# Minibinder designs against the HTH LytTR-type domain-containing protein from Porphyromonas

Target sequence: MVVYKKSCHKEYMIVDFYDQICCLLGDSHRVYIIYNDFTVRSLPLSIEIAQEITRKFYFERINYYTIINTRYFQRVKSCRMLELKNGMKFKVSRRKWHLFKE

Starting binder: NELEEKIKKLREALKDDFSEEEIEEIVKEVKEEAKKGSPKLAFGKVLKKYASRLNPVRLPLEGKTGEEILALIKAAQ

This is the structural model for those sequences.
């Protein structure tokens, strides 16, 4: 039987696993991975390790507790507030603010 | 070296949730992806490979601040 099914087109659907994550929140003990659909997963990794793993690829640490996926960046607001496309809001440290202003 | 130091910390962070065999497999994948210059891919591979063992929770996070988000996460634990 030589039948090409439409399921073969699934191999062209690239699961962009990295673009499903909008931010990571955490501390020295755990990081919470937050997806754009508001699903949360927990890993027993420090935020410093998570930062190292995600360095250079559109993720930025913006304060002690927060790494954002800058592809989800929407806008900045007054008082160093950053808003993601899904409406989440985060304070940006003074040291990192220059990455987002203007 | 700095990569090996980070890997030591990764092993320690995973020891309570993963077997040593799983940790070694994760570490091997991180090392391979680091050689390719793609730490994002290494992190994604860890998540993808072990996603069924992560207990996902969907929370009402739209419009929330980081502080509110952390509070919601901790209340759900």
């Amino acid at each position: 039987m030589v039948v090409y099914k439409k399921s073969c087109h699934k191999e062209y659907m690239i699961v962009d696993f990295y673009d499903q994550i909008c931010c990571l929140l955490g501390d020295s003990h755990r990081v919470y991975i937050i997806y754009n659909d508001f699903t949360v997963r927990s890993l027993p990794l420090s935020i410093e390790i998570a930062q190292e793993i995600t360095r250079k690829f559109y993720f930025e640490r913006i304060n002690y507790y927060t790494i954002i996926n800058t592809r989800y960046f929407q806008r900045v607001k007054s008082c160093r507030m950053l808003e993601l496309k899904n409406g989440m809001k985060f304070k940006v440290s003074r040291r990192k603010w220059h990455l987002f202003k203007e | 070296n700095e990569l090996e130091e980070k890997i030591k910390k990764l092993r320690e962070a995973l020891k309570d949730d993963f077997s040593e065999e799983e940790i070694e497999e994760i570490v091997k994948e991180v090392k391979e992806e680091a050689k390719k210059g793609s730490p994002k891919l290494a992190f994604g591979k860890v998540l993808k490979k072990y996603a069924s063992r992560l207990n996902p929770v969907r929370l009402p996070l739209e419009g929330k601040t980081g502080e509110e988000i952390l509070a919601l996460i901790k209340a759900a634990q």

All structures and binding outcomes described here came from a prediction model, not from measurement.

## Trial 1: D17E + P56V + K64Y

In the starting design, the first reference, binder Asp17 grazed target Arg30 and Pro44, Pro56 packed against target Arg41, and Lys64 formed a backbone hydrogen bond with target Lys89. The edits were predicted to impair binding severely. No reliable pose emerged, leaving the cause unresolved.

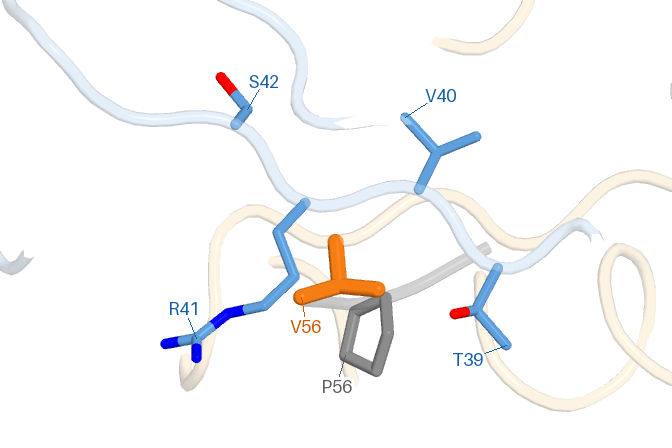
P56V beside target Val40 and Arg41, with the old side chain gray, the new one orange and target residues blue. The close-ups each come from a single predicted structure, whose polar contacts are dashed; the text counts only contacts that most of the models share.

## Trial 2: K40S + S52L + I73A

Binder Lys40 brushed target Ile53, Ser52 had no steady partner, and Ile73 lay against target Tyr32 and Val40. The set was predicted to be harmless but brought no gain. Ser40 and Leu52 made only glancing contacts. Ala73 kept Tyr32 and lost Val40, perhaps offset by new packing from binder Ile69 and Lys74.

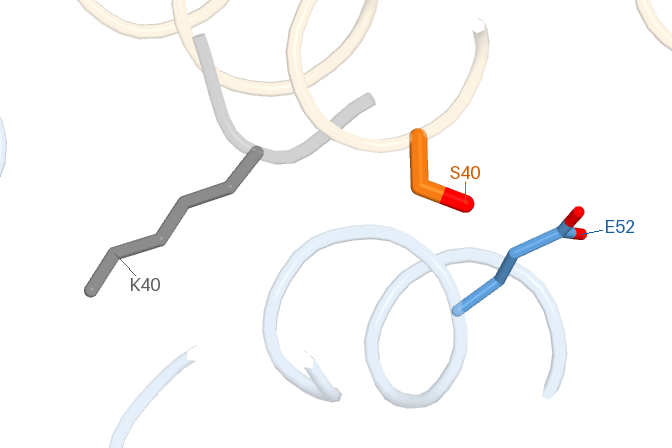
K40S near target Glu52, with the old binder overlaid on the new pose.

## Trial 3: L41Q + P56V + E62S

Binder Leu41 had no stable contact, Pro56 rested on target Arg41, and Glu62 on target Phe38. Computed binding went down sharply, with no dependable pose. P56V had now appeared in two collapses, hinting that proline's rigidity mattered in this loop, though it was never tested alone.

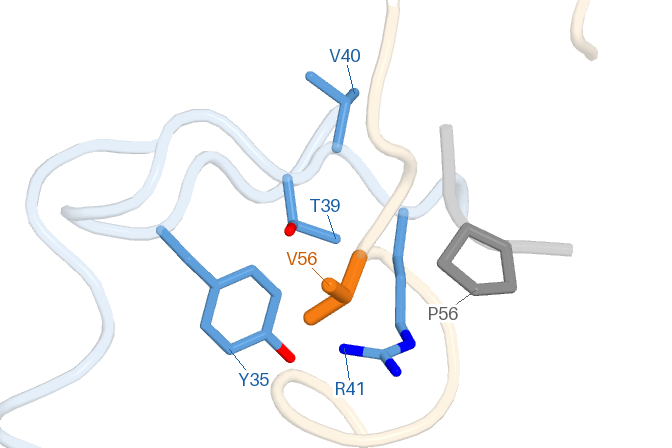
P56V near target Thr39 and Arg41, overlaid on the earlier pose.

## Trial 4: I69L + Q77D

Binder Ile69 sat against target Leu25, Met88 and Phe90, while Gln77 hydrogen-bonded to target Tyr32. The pair was predicted to be harmful, and the pose became uncertain. Leucine's different branching or the shorter, charged aspartate could have been responsible.

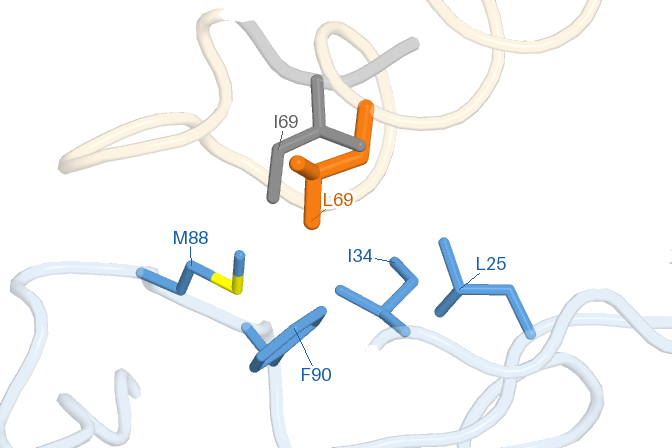
I69L among target Leu25, Ile34, Met88 and Phe90.

## Trial 5: E5R + A13N + L54F + I73A

Binder Glu5 had no steady partner, Ala13 grazed target Pro44, Leu54 grazed target Arg41 and Ser42, and Ile73 packed on target Tyr32 and Val40. The edits were predicted to improve binding, and all four entered the reference.

In a shifted pose, Phe54 packed against target Arg41, Leu43 and Pro44, with a backbone hydrogen bond to Arg41. Asn13 hydrogen-bonded to target His29, and binder Asp17 gained a salt bridge to target Arg30. Arg5 stayed free and Ala73 kept Tyr32. Turning marginal contacts into firm ones probably helped, though no edit was isolated.

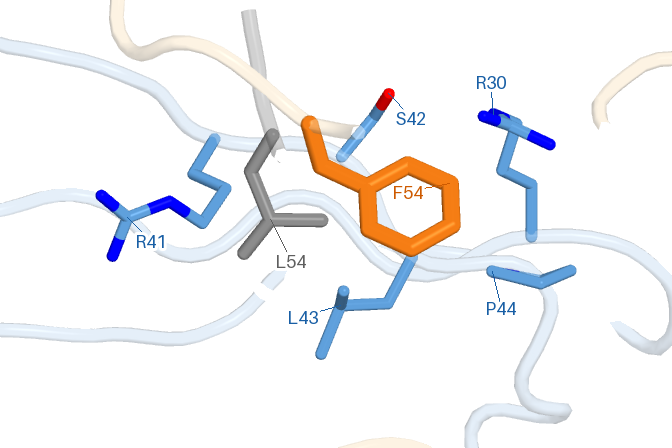
L54F beside target Arg41, Leu43 and Pro44.

## Trial 6: D17T + L61F + G66R + L70F

Binder Asp17 paired with target Arg30, and Gly66 bonded backbone to backbone with target Lys89. Leu61 packed on target Ile34, Phe38 and Met88, and Leu70 on target Leu25, Tyr32 and Tyr65. The combination was predicted to be highly damaging, and no pose could be trusted. It removed a salt bridge's charge and enlarged three interface residues, so crowding was one plausible cause.

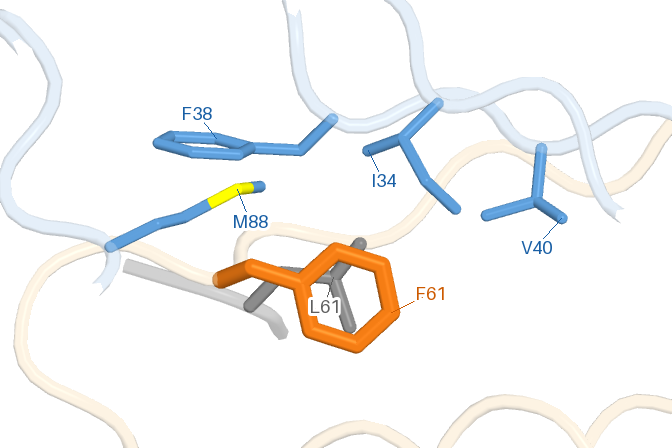
L61F near target Ile34, Phe38 and Met88, overlaid on the earlier pose.

## Trial 7: F54W + L61E + I69W

Binder Phe54 covered target Arg41, Leu43 and Pro44, while Leu61 and Ile69 shared the hydrophobic patch around target Ile34 and Met88. The variant was far inferior by the score and lacked a credible pose. A carboxylate would be costly to bury there, and either tryptophan may have been too large.

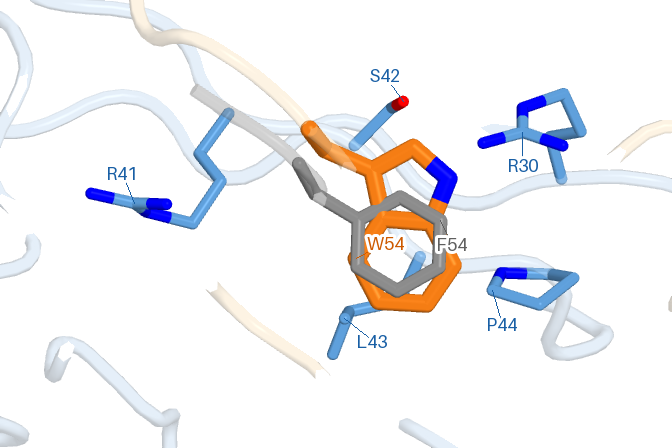
F54W beside target Arg41, Leu43 and Pro44.

## Trial 8: D17E + K40S

Binder Asp17 formed its salt bridge with target Arg30, and Lys40 skimmed target Ile49 and Glu52. Computed binding went up, and both edits were carried forward. Glu17 preserved the bridge, while Ser40 packed against and hydrogen-bonded to Glu52, perhaps because a short side chain let its helix approach. K40S had been part of the neutral trial 2, so any benefit seemed to depend on context.

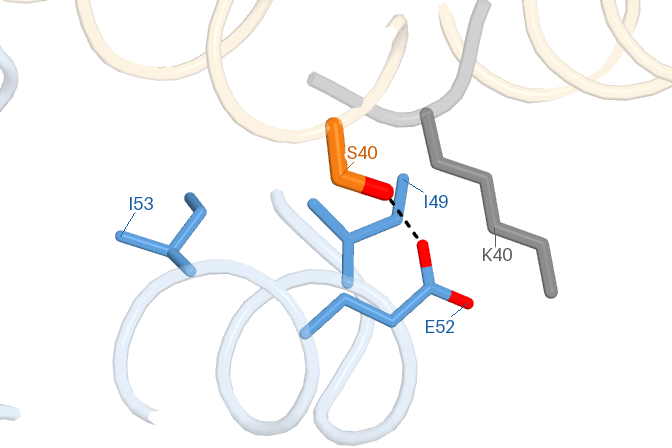
K40S beside target Ile49, Glu52 and Ile53.

## Trial 9: K45N + L47F + V57N + A73M

Binder Lys45 had no steady partner, Leu47 touched target Pro44 and Leu45, Val57 bonded to the backbone of target Val40, and Ala73 met target Tyr32. These edits were predicted to be very harmful. Yet Phe47 reached a broad patch including target Phe17, Ile33 and Ile53, Asn57 and Met73 retained the old contacts, and Asn45 stayed free. Losses elsewhere, including binder Lys48's salt bridge to target Asp16, may have outweighed the extra packing.

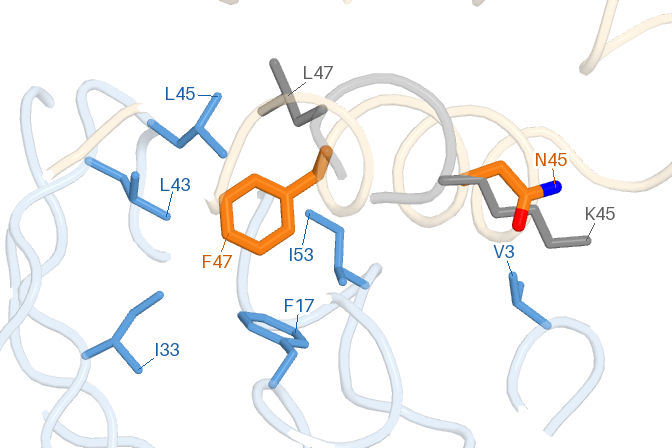
L47F and K45N with target Phe17, Ile33 and Ile53, the old binder overlaid on the new pose.

## Trial 10: K64H + A73G

Binder Lys64 bonded to the backbone of target Lys89, and Ala73 lay on target Tyr32. Computed binding fell steeply, leaving no convincing pose. Glycine may have loosened the last helix and given up the Tyr32 contact, but histidine's effect could not be separated.

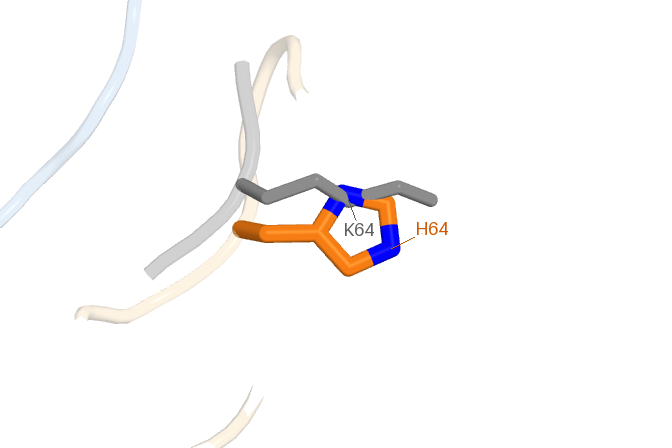
K64H, with no target residue close enough to be drawn.

## Trial 11: N13I + V57Y

Binder Asn13 packed on target His29 and Pro44, and Val57 paired with the backbone of target Val40. The edits were predicted to impair binding greatly. Tyr57 kept the pairing, but the pose shifted, Ile13 lost contact, and binder Glu17 separated from target Arg30. Disengagement around the first helix was a likely contributor.

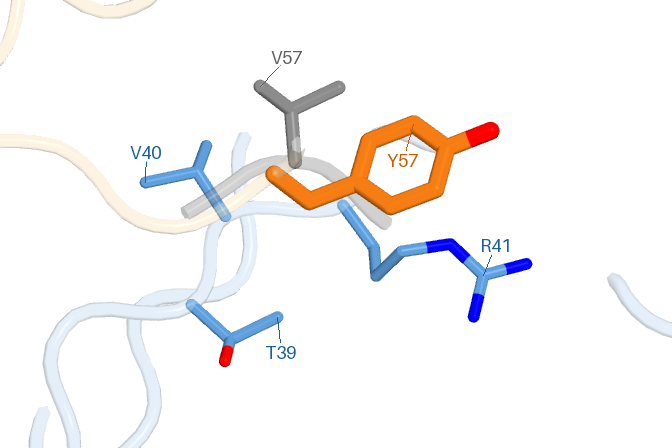
V57Y beside target Thr39, Val40 and Arg41.

## Trial 12: F54Y + L70S + K74R

Binder Phe54 rested on target Arg41, Leu43 and Pro44, Leu70 on target Leu25 and Tyr32, and Lys74 on Tyr32 as well. The set was predicted to be advantageous and became the reference.

Tyr54 kept the backbone bond and the packing on Leu43 and Pro44, while Ser70 made only light contact. Arg74 formed a salt bridge with target Asp27, as did binder Arg5 with target Glu48. These charge pairs plausibly more than repaid the lost packing.

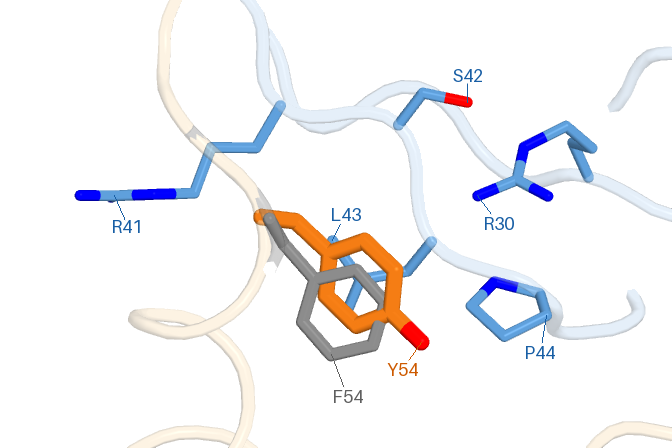
F54Y beside target Arg41, Leu43 and Pro44.

## Trial 13: N13K + R74Y

Binder Asn13 now packed on target Leu45 and hydrogen-bonded to both the backbone and side chain of target Ser46, while Arg74 paired with target Asp27. The variant was much inferior by the score. Lys13 lay on target Ile49 instead, Tyr74 merely brushed target Tyr32, and the salt bridges from binder Arg5 and Glu17 also vanished. Losing this polar network probably drove the decline.

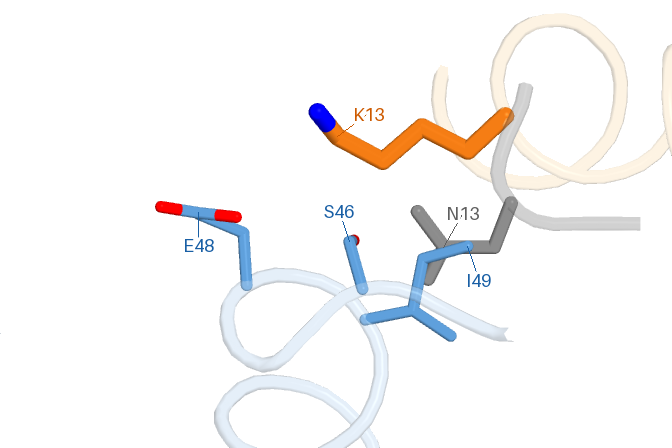
N13K near target Ser46, Glu48 and Ile49, with the old binder overlaid on the new pose.

## Trial 14: F43V + K48A + I69A

Binder Phe43 packed on target Glu52 and Ile53, Lys48 on target Ile14 and Phe17, and Ile69 on target Leu25, Ile34, Met88 and Phe90. The edits were predicted to be tolerated, and the reference stood. Val43 met target Ile49, while both alanines made only faint contacts. New contacts from the first helix to target Ser28 may have compensated; full packing at position 69 appeared dispensable here.

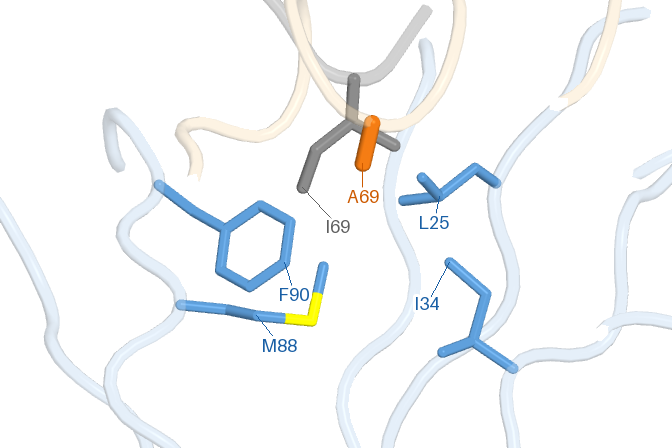
I69A among target Leu25, Ile34, Met88 and Phe90.

## Trial 15: L41E + F43V + Y54T

Binder Leu41 touched target Phe57, Phe43 lay on target Glu52 and Ile53, and Tyr54 on target Leu43 and Pro44. Computed binding went down heavily. Glu41 gained a salt bridge to target Lys56 and Val43 kept Ile53. Thr54 hydrogen-bonded to target Arg41 but lost the ring's packing, and binder Asn13 lost its backbone bond to target Ser46. Since F43V had been tolerated in other company, suspicion fell more on the other two edits.

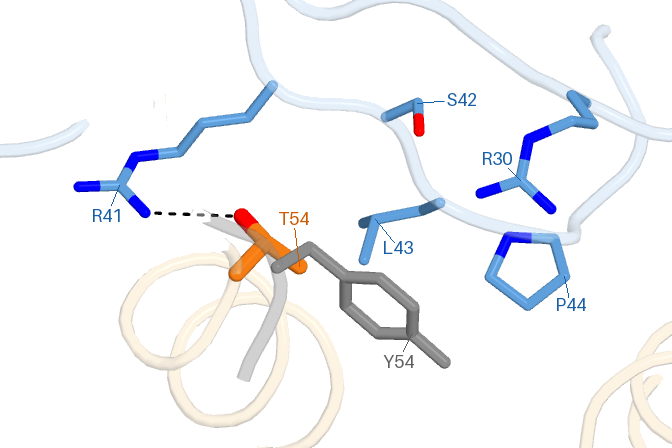
Y54T beside target Arg41, Leu43 and Pro44.

## Trial 16: R5H + E62F + G63T + I69T

Binder Arg5 paired with target Glu48, Glu62 rested on target Phe38, Gly63 skirted target Asn86 through Lys89, and Ile69 occupied the patch by target Met88. The set was predicted to be severely damaging and gave no reliable pose. Possible causes included a weakened charge pair, a stiffer loop and a hydroxyl facing hydrophobic residues.

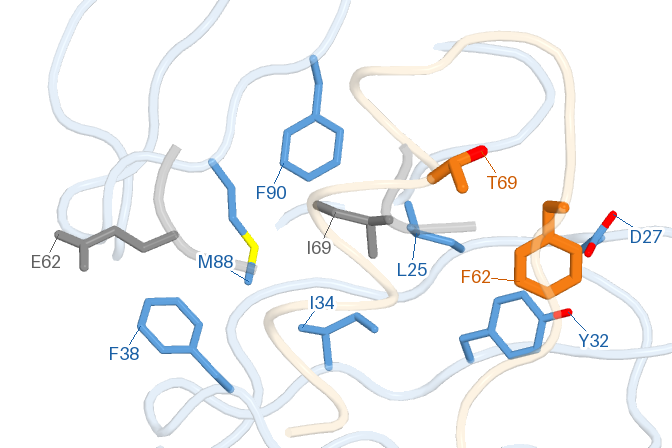
I69T and E62F near target Leu25, Phe38 and Met88, overlaid on the earlier pose.

## Trial 17: R5N + F18L + L41Y + E62V

Binder Arg5 bridged to target Glu48, Phe18 grazed target Pro44, Leu41 met target Phe57, and Glu62 met target Phe38. A large drop in computed binding followed. Asn5 and Leu18 had no steady partners, Val62 kept Phe38, and Tyr41 lay on target Lys10, Glu11 and Ile14. The lost salt bridge, along with hydrogen bonds lost at binder Asn13 and Ser40, likely contributed.

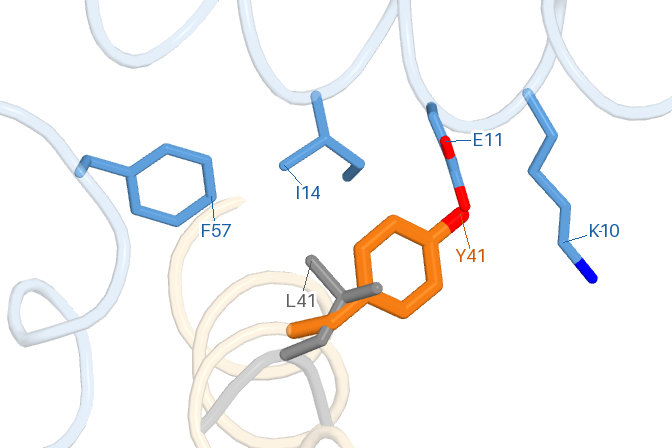
L41Y with target Lys10, Glu11, Ile14 and Phe57.

## Trial 18: K6F + S38T + L41F + L47F

Binder Lys6 paired with target Glu52 but sat near the like-charged target Arg55. Ser38 brushed target Lys56, Leu41 touched target Phe57, and Leu47 packed on target Phe17, Ile33 and Ile53. The edits were predicted to impair binding. All three phenylalanines found packing partners and Thr38 had none, but the salt bridges to target Glu48 and Glu52 disappeared. Added aromatic surface apparently could not replace them.

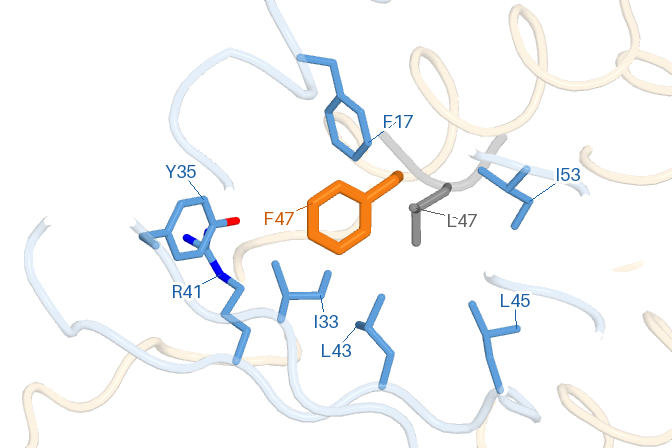
L47F among target Phe17, Ile33, Arg41 and Leu43.

## The final design and what the target wants

The best design came from trial 12. It was far superior to the start by the score, had a confidently predicted interface, and carried E5R + A13N + D17E + K40S + L54Y + L70S + I73A + K74R.

Final binder: NELERKIKKLRENLKDEFSEEEIEEIVKEVKEEAKKGSPSLAFGKVLKKYASRYNPVRLPLEGKTGEEISALARAAQ

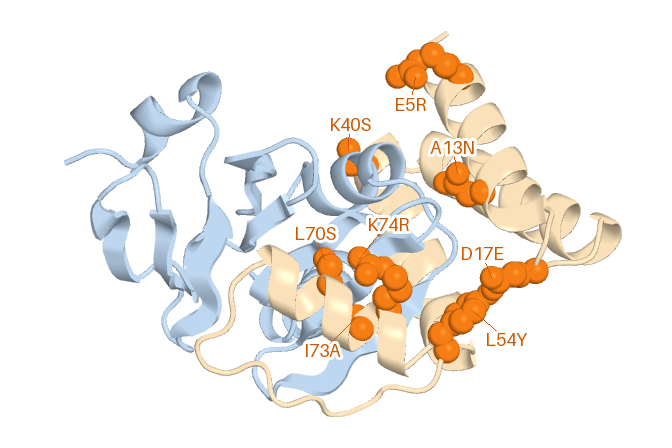
The final complex, with the target pale blue, the binder pale orange and side chains changed from the start as orange spheres.

The predictions favored a binder that kept its backbone hydrogen bonds, from Val57 and Leu59 to target Val40 and Phe38, and from Lys64 and Gly66 to target Lys89. Hydrophobic contact came from binder Leu47 on target Phe17, Ile33 and Ile53, Leu61 on target Phe38 and Met88, and phenylalanine or tyrosine at 54 over target Leu43 and Pro44.

Around these, they favored complementary charges: binder Arg5, Lys6, Glu17 and Arg74 opposite target Glu48, Glu52, Arg30 and Asp27. Asparagine suited binder position 13, hydrogen-bonding to target Ser46, and small residues sufficed at 40, 70 and 73.

They disfavored sets that removed those polar partners, replaced binder Pro56, Leu61 or Lys64, or put aromatic rings at 41 or 47. Ile69 was the safer choice at its position, although alanine was tolerated once. Because every trial combined edits, these preferences remained inferences about individual positions.